The target was a pentatricopeptide repeat-containing protein from a flowering plant (Mesangiospermae). Its binding site was a mostly helical surface, with hydrophobic side chains flanked by polar and charged ones and by an N-terminal loop.

Target sequence: MGFLWEDDGCRCSPNTQPCMFLIKLFKRNEKVEMALQLWNDMVEKGFGSYILVSDVLFDLLCDMGKLVEAEKCFLQMVEKGQKPSNVSFRRIKVLMELAKKHDAIQNLSEKMAIFGSSIRAPESMDEKECSNSAS

Starting minibinder, 82 residues: QNDDDDDDDDDDEESAQYIKFSDELLDLIDELLEKGVSAKEAKRVLLERYQRWADENGGDEYYDHIRDIFRLIFRYIPELFQ

A model of the two together, with the target as the first chain:
């Protein structure tokens, strides 16, 4: 009767839907730090659906002008081998263009291209010398 | 081939019921925040809402998702409602 609310039982990771509920709640109420706290928990525990939550998080961060935080969370996803959605990428680029952060835009763009190119056939860009750091 | 890869973006009617309840719950929490209620009062109201949902739905249909929502809400209530 009540310990359910104490948290921290030996519980498995939550499903996507409860986390989507929370991130929407935090976005509606502009609770950036709480959203980031939820996000870090999800990424660290490897919830299988934190990718969907990321769209809401990036929307919140962009709405609030949180450039540094958006970049950090984006890079966290890439580091974990998860590709951020194209929608989130575009929203972050808009924020970075507004702040004139062209270095950051280039860095994120390169990471998106490298991450996505490992399997797919190249369409228009073919910069293997550039991606090879041995030169 | 068969559609065994139910990525289940849409869980039929269960998704519709869940979406409706979650939207109502978001609206309730927004109302509590707008009224400026204490964390203790918010927890009381939200716990009562959970118990009512369980009574109306037999307690088992969406229990895992709804219970997890409330567990997470209650973890964040002190910070959210100050």
């Amino acid at each position: 009767m009540g310990f359910l609310w104490e948290d921290d039982g030996c519980r498995c990771s939550p499903n996507t839907q409860p986390c989507m509920f929370l991130i929407k709640l935090f976005k509606r109420n502009e609770k950036v730090e709480m959203a980031l706290q939820l996000w870090n928990d999800m990424v660290e525990k490897g919830f299988g659906s934190y990718i969907l939550v990321s769209d809401v998080l990036f929307d919140l961060l962009c709405d609030m002008g949180k450039l540094v935080e958006a970049e950090k969370c984006f890079l966290q996803m890439v580091e974990k081998g998860q590709k951020p959605s194209n929608v989130s990428f575009r929203r972050i680029k808009v924020l970075m263009e507004l702040a004139k952060k062209h270095d950051a835009i280039q860095n994120l763009s390169e990471k998106m291209a490298i991450f996505g190119s490992s399997i797919r056939a190249p369409e228009s860009m073919d910069e293997k010398e550039c991606s090879n750091s041995a030169s | 081939q068969n559609d065994d890869d139910d990525d289940d973006d849409d869980d039929d009617e269960e998704s519709a019921q869940y979406i409706k309840f979650s939207d109502e719950l978001l609206d309730l929490i927004d109302e509590l925040l707008e009224k400026g209620v204490s964390a203790k009062e918010a927890k009381r109201v939200l716990l009562e809402r959970y118990q009512r949902w369980a009574d109306e739905n037999g307690g088992d249909e969406y229990y895992d998702h709804i219970r997890d929502i409330f567990r997470l809400i209650f973890r964040y209530i002190p910070e959210l409602f100050q």

All structures and binding outcomes described here were estimated by computation, and none was measured.

The binder initially engaged the site through helices 1 and 3. Its Ser22, Leu25, Leu26, Ile29, Ile69 and Ile73 gathered around target Phe21, while its Asp27 and Asp30 formed salt bridges with target Arg28. Each variant was made from, and compared with, the best design so far, called the baseline. Residues belong to the binder unless marked as the target's.

## Variant 1

The Leu26→Phe + Leu33→Tyr + Ile73→Gln variant showed much poorer predicted binding. In the baseline, Leu26 lay against target Phe21, Lys24, Leu25 and Arg28, Leu33 against target Asn29, and Ile73 against target Phe21. The variant could not be placed reliably on the target, so its contacts were unknown. The larger rings may have crowded helix 1, or polar glutamine may have suited its hydrophobic surroundings poorly.

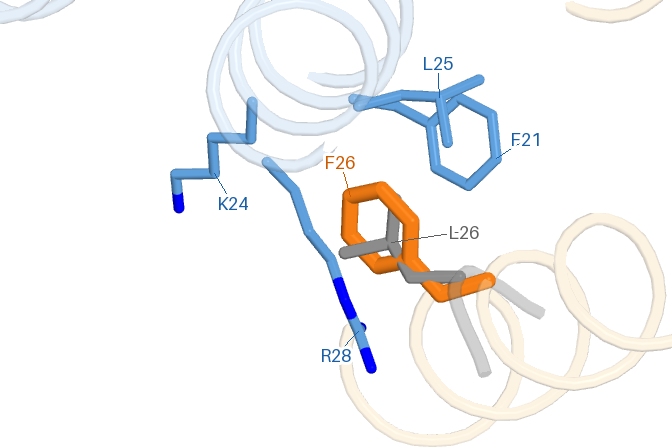
Leu26→Phe beside target Phe21, Lys24, Leu25 and Arg28, with the old side chain gray, the new one orange and target residues blue. Only one of the repeated predictions is pictured each time, with dashes for its possible hydrogen bonds; the description keeps to bonds found in a majority of the models.

## Variant 2

Ser22→Tyr + Asp68→Trp + Glu79→Met yielded a binder predicted to hold the target more loosely. Tyr22 kept serine's contact with target Phe21 and reached target Gln17, from which Tyr18 disengaged. Trp68 stayed against target Pro18 but traded a salt bridge with target Arg11 for packing against target Ser13. Met79, like the glutamate, touched target Met34. The added packing perhaps failed to repay the lost polar interactions.

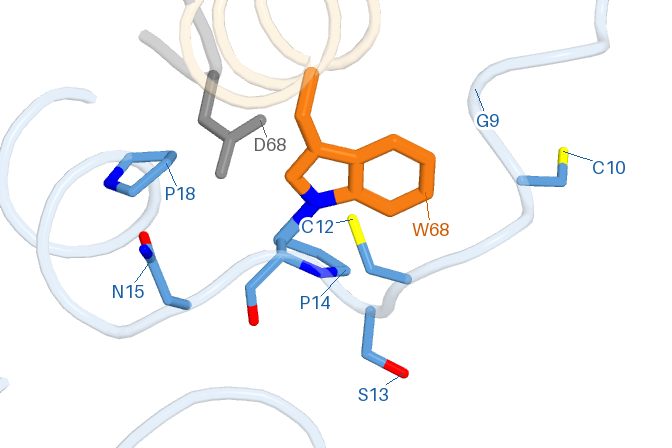
Asp68→Trp with target residues including Ser13, Asn15 and Pro18.

## Variant 3

For Ser22→Phe + Asp30→Gln + Phe70→Met, the predicted change in binding was a decrease. Position 22 still met target Phe21, and position 70 had no stable target contact before or after. Neutral Gln30 retained the hydrogen bond to target Asn29 but replaced the salt bridge to target Arg28 with packing. The binder shifted, possibly because of the bulk at position 22. Tyr18 lost its hydrogen bond to the backbone of target Gln17, and Leu33 left target Asn29.

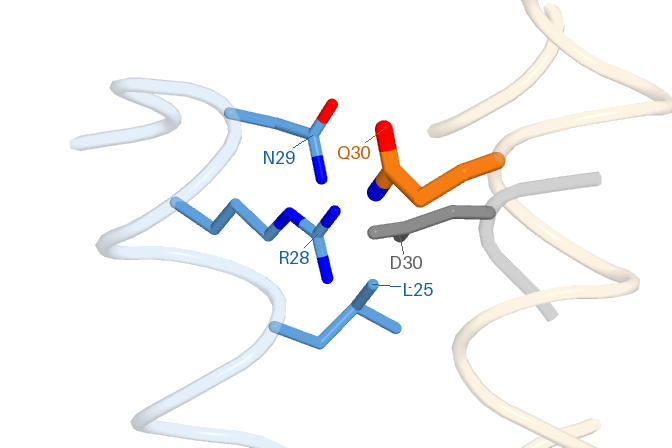
Asp30→Gln with target Leu25, Arg28 and Asn29.

## Variant 4

The Ser15→Phe + Leu26→Asp + Asp68→Trp + Tyr76→Leu variant showed far poorer computed binding. Ser15 had made no lasting target contact, but Leu26 had packed around target Phe21, Asp68 had paired with target Arg11, and Tyr76 had covered target Leu22, Phe26 and Met34. With both contacting helices altered, no dependable arrangement of the complex emerged, and the loss could not be assigned to any one substitution.

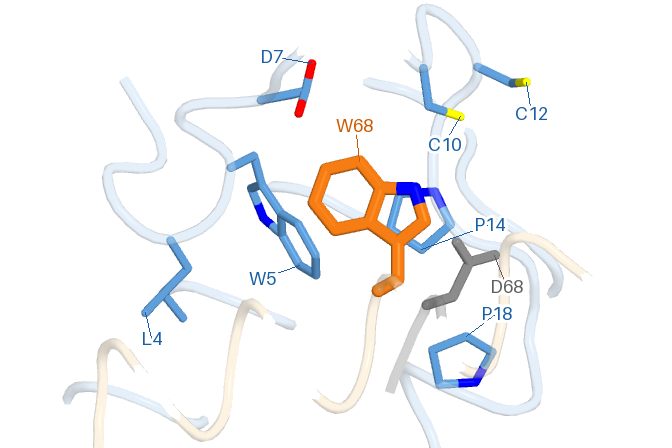
Asp68→Trp with target residues including Trp5, Pro14 and Pro18.

## Variant 5

Asp27→Ser + Leu33→Tyr + Arg71→Glu + Glu79→Lys yielded a much looser binder in the prediction. Ser27 gave up the salt bridge with target Arg28. Tyr33 only grazed target Asn29 and Lys31, whereas leucine had packed against the former. Position 71 moved from target Leu4 to target Trp5, position 79 stayed on target Met34, and His65 gained target Gln17. The losses on helix 1 may have outweighed any relief of repulsion between Arg71 and target Arg11.

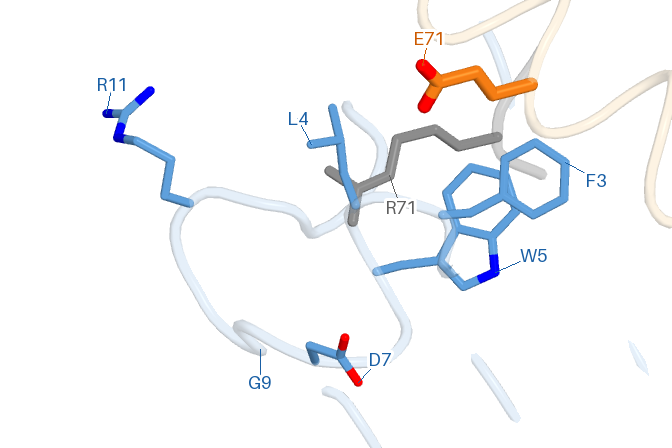
Arg71→Glu with target residues including Leu4, Trp5 and Arg11.

## Variant 6

For Ile73→Leu, the predicted change in binding was an increase. Isoleucine had packed against target Phe21, and leucine reached target Leu22 as well. Elsewhere, His65 gained contact with target Gln17, while Tyr18 lost its hydrogen bond to that residue's backbone. Leucine is the same size as isoleucine but branches farther from the backbone, a shape that probably fitted this hydrophobic patch better. This variant became the baseline.

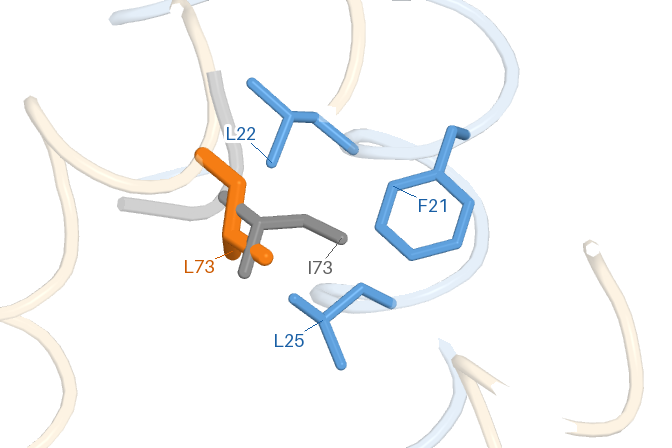
Ile73→Leu with target Phe21, Leu22 and Leu25.

## Variant 7

The Leu26→Asp variant showed essentially unchanged predicted binding. Of leucine's broad packing, aspartate kept only the contact with target Phe21. It formed a salt bridge with target Arg28, but Asp27 lost its own. Meanwhile, Arg71 paired with target Asp8, and Tyr76 exchanged packing against target Leu22 for a hydrogen bond to the backbone of target Leu38. Gains and losses apparently cancelled, and the substitution was not kept.

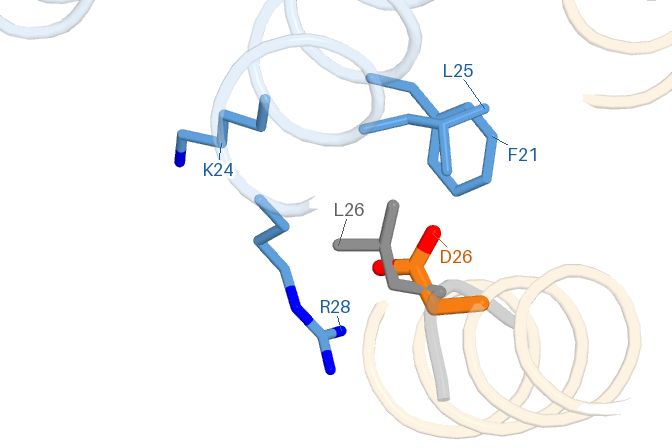
Leu26→Asp with target Phe21, Lys24, Leu25 and Arg28.

## Variant 8

Asp30→Thr + His65→Arg + Arg67→Gln + Leu72→Ala yielded a binder predicted to be tighter. Thr30 preserved the hydrogen bond to target Asn29 and packed against target Arg28 in place of the salt bridge. Arg65 touched target Gln17 without histidine's hydrogen bond, and position 67 still lacked a stable target contact. Leu72 had rested on target Pro14, Pro18 and Leu22, whereas alanine merely brushed the latter two. These mostly reduced contacts did not explain the gain. All four substitutions entered the baseline.

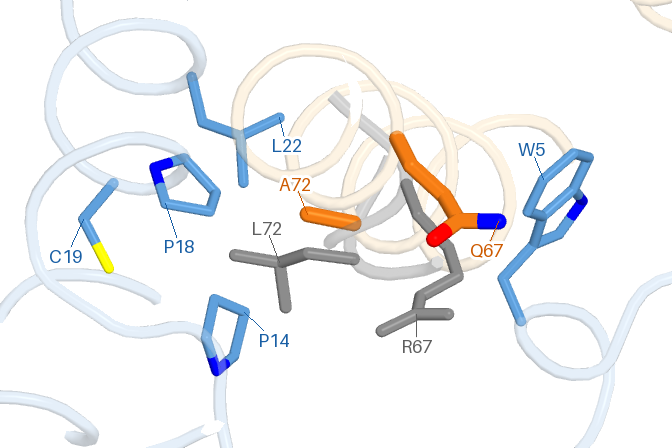
Leu72→Ala + Arg67→Gln with target Trp5, Pro14, Pro18, Cys19 and Leu22.

## Variant 9

With Leu26→Gln + Ile69→Leu + Leu73→Phe + Leu80→Tyr, computed binding decreased sharply. Gln26 hydrogen-bonded to the backbone of target Phe21 but lost leucine's contacts with target Lys24 and Arg28. Position 69 stayed on target Phe21, and Phe73 pressed against target Leu22 and Leu25, which leucine had only skimmed in this baseline. Tyr80 extended beyond target Lys31 and Met34 to target Leu25, Phe26 and Asn29, hydrogen-bonding to the last. The binder also moved, suggesting that the larger rings gained contacts at the expense of overall fit.

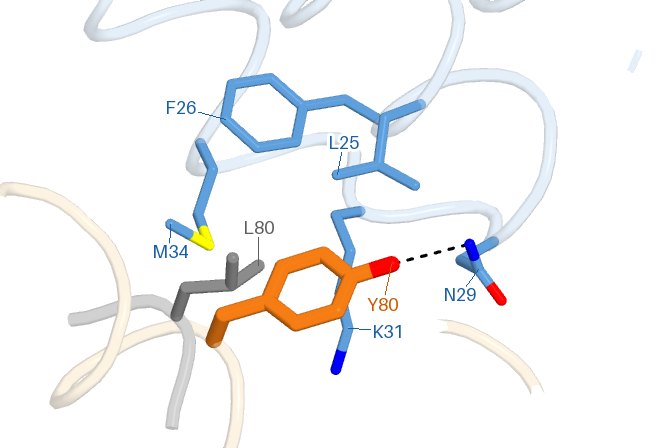
Leu80→Tyr with target Leu25, Phe26, Asn29, Lys31 and Met34.

## Variant 10

The Lys43→Asn + Tyr50→Val + Phe74→Met variant showed poorer modelled binding. Unlike lysine, Asn43 on helix 2 lightly touched target Gly2, Phe3 and Leu4. Tyr50 and Phe74 had both packed against target Trp5, but valine lost that contact and methionine scarcely held it. Ala72 and Leu73 gained packing, while Leu33 left target Asn29 and Tyr76 left target Phe26 and Met34. The cost may therefore have arisen partly away from the substituted positions.

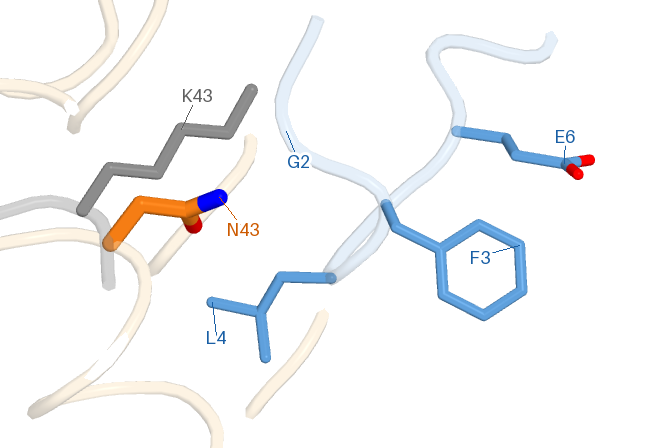
Lys43→Asn with target Gly2, Phe3, Leu4 and Glu6.

## Variant 11

Ser22→Gln + Ile29→Val + Leu33→Lys + Arg65→Tyr yielded a binder expected to be looser. Positions 22 and 65 kept their respective partners, target Phe21 and Gln17. The shorter Val29 held target Leu25 but no longer reached target Phe21. Lys33 remained against target Asn29 while bringing positive charge near target Lys31. The binder shifted, and despite new packing by helix 3, Thr30 lost its hold on target Arg28 and Asn29. Shorter reach and charge repulsion were both plausible causes.

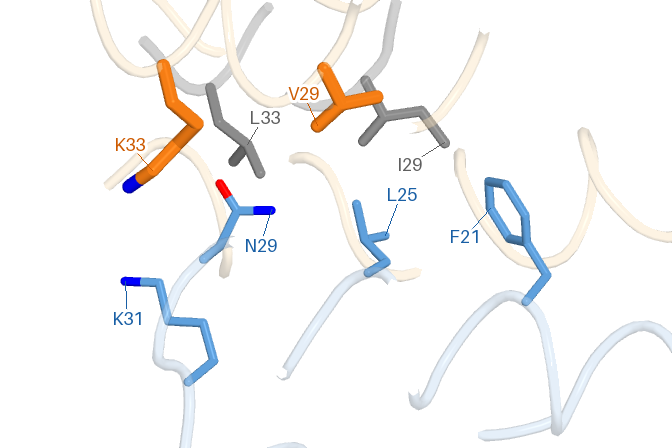
Ile29→Val + Leu33→Lys with target Phe21, Leu25, Asn29 and Lys31.

## Variant 12

For Leu25→Met + Arg71→Gln + Ala72→Arg + Phe74→Ile, the predicted change in binding was a large decrease. Met25 preserved the contact with target Phe21, but positions 71 and 74 both released target Trp5. Arg72, like alanine, made only glancing contacts, now with target Cys10 and Pro18. The binder settled differently, with Leu73 gaining target Phe21 and Ile29 losing it. Detachment from the tryptophan and a long, charged side chain at position 72 may both have contributed.

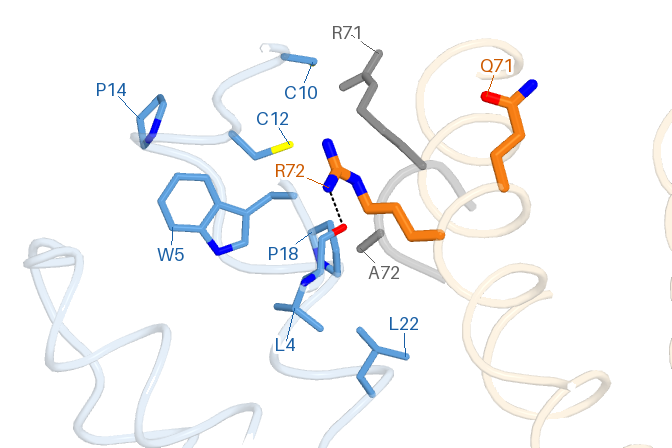
Ala72→Arg + Arg71→Gln with target residues including Trp5, Cys10, Pro18 and Leu22.

## Variant 13

The Tyr50→Leu + Asp68→Tyr + Phe70→Leu variant showed much poorer predicted binding. Leu50 lost tyrosine's contact with target Trp5. Tyr68 packed against target Pro18, where aspartate had only brushed target Asn15 and Pro18. The binder changed position, and Leu73 met target Phe21. Neither side chain at position 70 engaged the target steadily, although phenylalanine may have supported the binder's own fold. The contacts alone did not account for so large a loss.

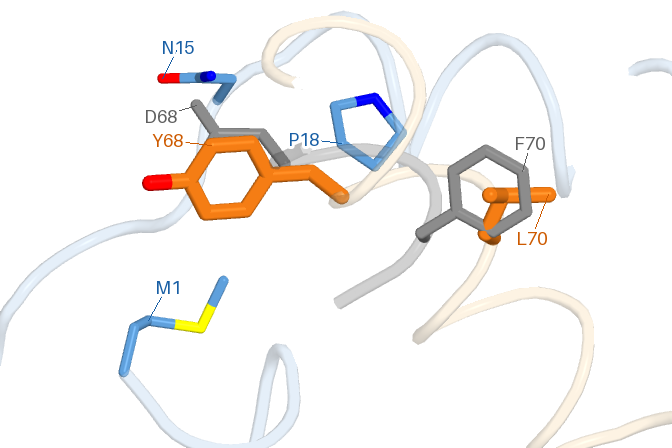
Asp68→Tyr + Phe70→Leu with target Met1, Asn15 and Pro18.

## Variant 14

Leu26→Ser + Tyr50→Leu + Glu79→Lys yielded a tighter binder in the prediction. Ser26 replaced leucine's broad packing with a hydrogen bond to target Arg28. Leu50 again lost target Trp5, and Lys79 stayed on target Met34. Elsewhere, Leu73 gained packing against target Leu22, and Tyr76 against target Gln37 and Leu38. The small serine may have let helix 3 seat better, although its effect was not isolated. All three substitutions joined the baseline, even though Tyr50→Leu and Glu79→Lys had each appeared in an unfavorable combination.

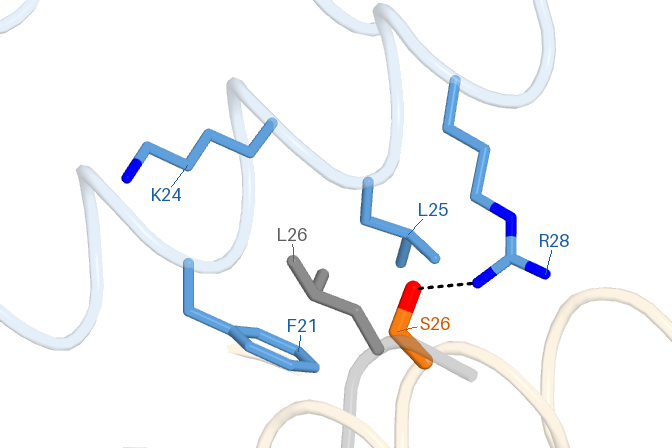
Leu26→Ser with target Phe21, Lys24, Leu25 and Arg28.

## Variant 15

For Ile69→Val, there was no appreciable change in computed binding. Valine packed against target Pro18 and Phe21, just as isoleucine had. Both side chains are hydrophobic and β-branched, and isoleucine's extra carbon appeared to add little here. The baseline retained Ile69.

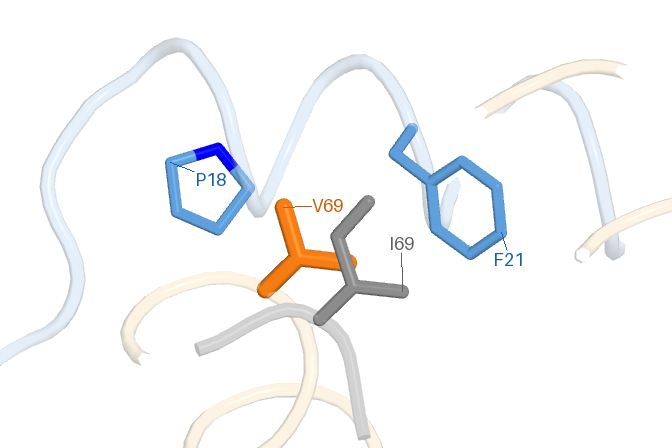
Ile69→Val with target Pro18 and Phe21.

## Variant 16

The Gln67→Ile + Arg75→Asp + Leu80→Ile variant showed poorer predicted binding. Ile67 lost glutamine's faint contact with target Phe3. Asp75 removed a positive charge near target Lys45, packed against target Phe3 and hydrogen-bonded to its backbone. Ile80, however, kept target Phe26 while losing target Lys31 and Met34. The binder shifted, separating Arg71 from target Trp5, Leu73 from target Leu22, and Tyr76 from target Gln37. Lost packing along helix 3 probably outweighed the new loop interactions.

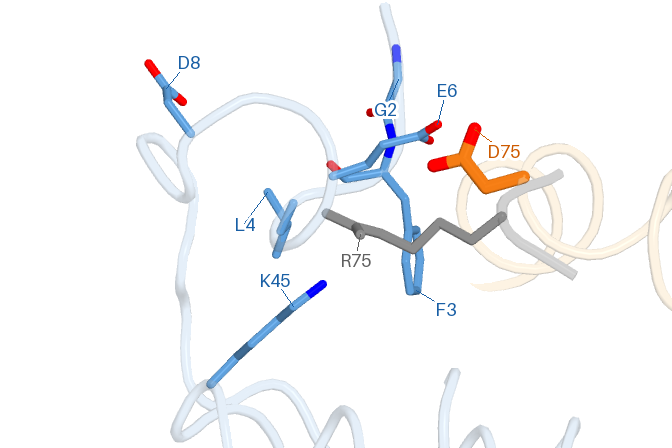
Arg75→Asp with target residues including Phe3, Leu4 and Lys45.

## The resulting design

Variant 14 was the best design overall, with far better predicted binding than the starting minibinder. It carried Leu26→Ser + Asp30→Thr + Tyr50→Leu + His65→Arg + Arg67→Gln + Leu72→Ala + Ile73→Leu + Glu79→Lys, and its interface was modelled with confidence.

Final sequence: QNDDDDDDDDDDEESAQYIKFSDELSDLITELLEKGVSAKEAKRVLLERLQRWADENGGDEYYDRIQDIFRALFRYIPKLFQ

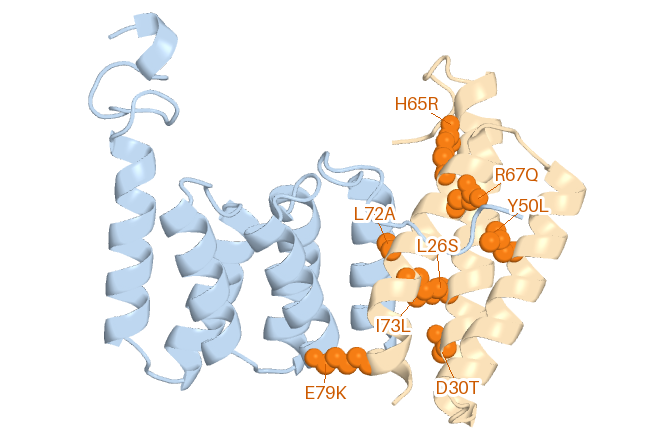
The final complex, with the target pale blue, the binder pale orange and side chains that differ from the start as orange spheres.

The predictions favored a mainly aliphatic center, with Leu25, Ile29 and Ile69 around target Phe21 and Leu73 against target Leu22. Leucine at 73 was the only improvement isolated by a single substitution, and valine served about equally well at 69. Farther along helix 3, the aromatic Tyr76 covered target Leu22, Phe26, Met34, Gln37 and Leu38 and hydrogen-bonded to target Asp41. Leu80 rested on target Phe26, Lys31 and Met34, and Arg71 lay against target Trp5. Facing target Arg28 and Asn29, the favored design used the short polar side chains of Ser26, Asp27 and Thr30.

The predictions disfavored combinations that enlarged Ser22, introduced aromatic rings at 26, 33, 68, 73 or 80, or placed a lysine near target Lys31, although none of these changes was tested alone. Every variant that shifted the binder on the site also fared worse, even when it gained contacts. Overall, the predictions favored compact side chains that preserved the seating of helices 1 and 3 over bulkier ones that touched more of the target.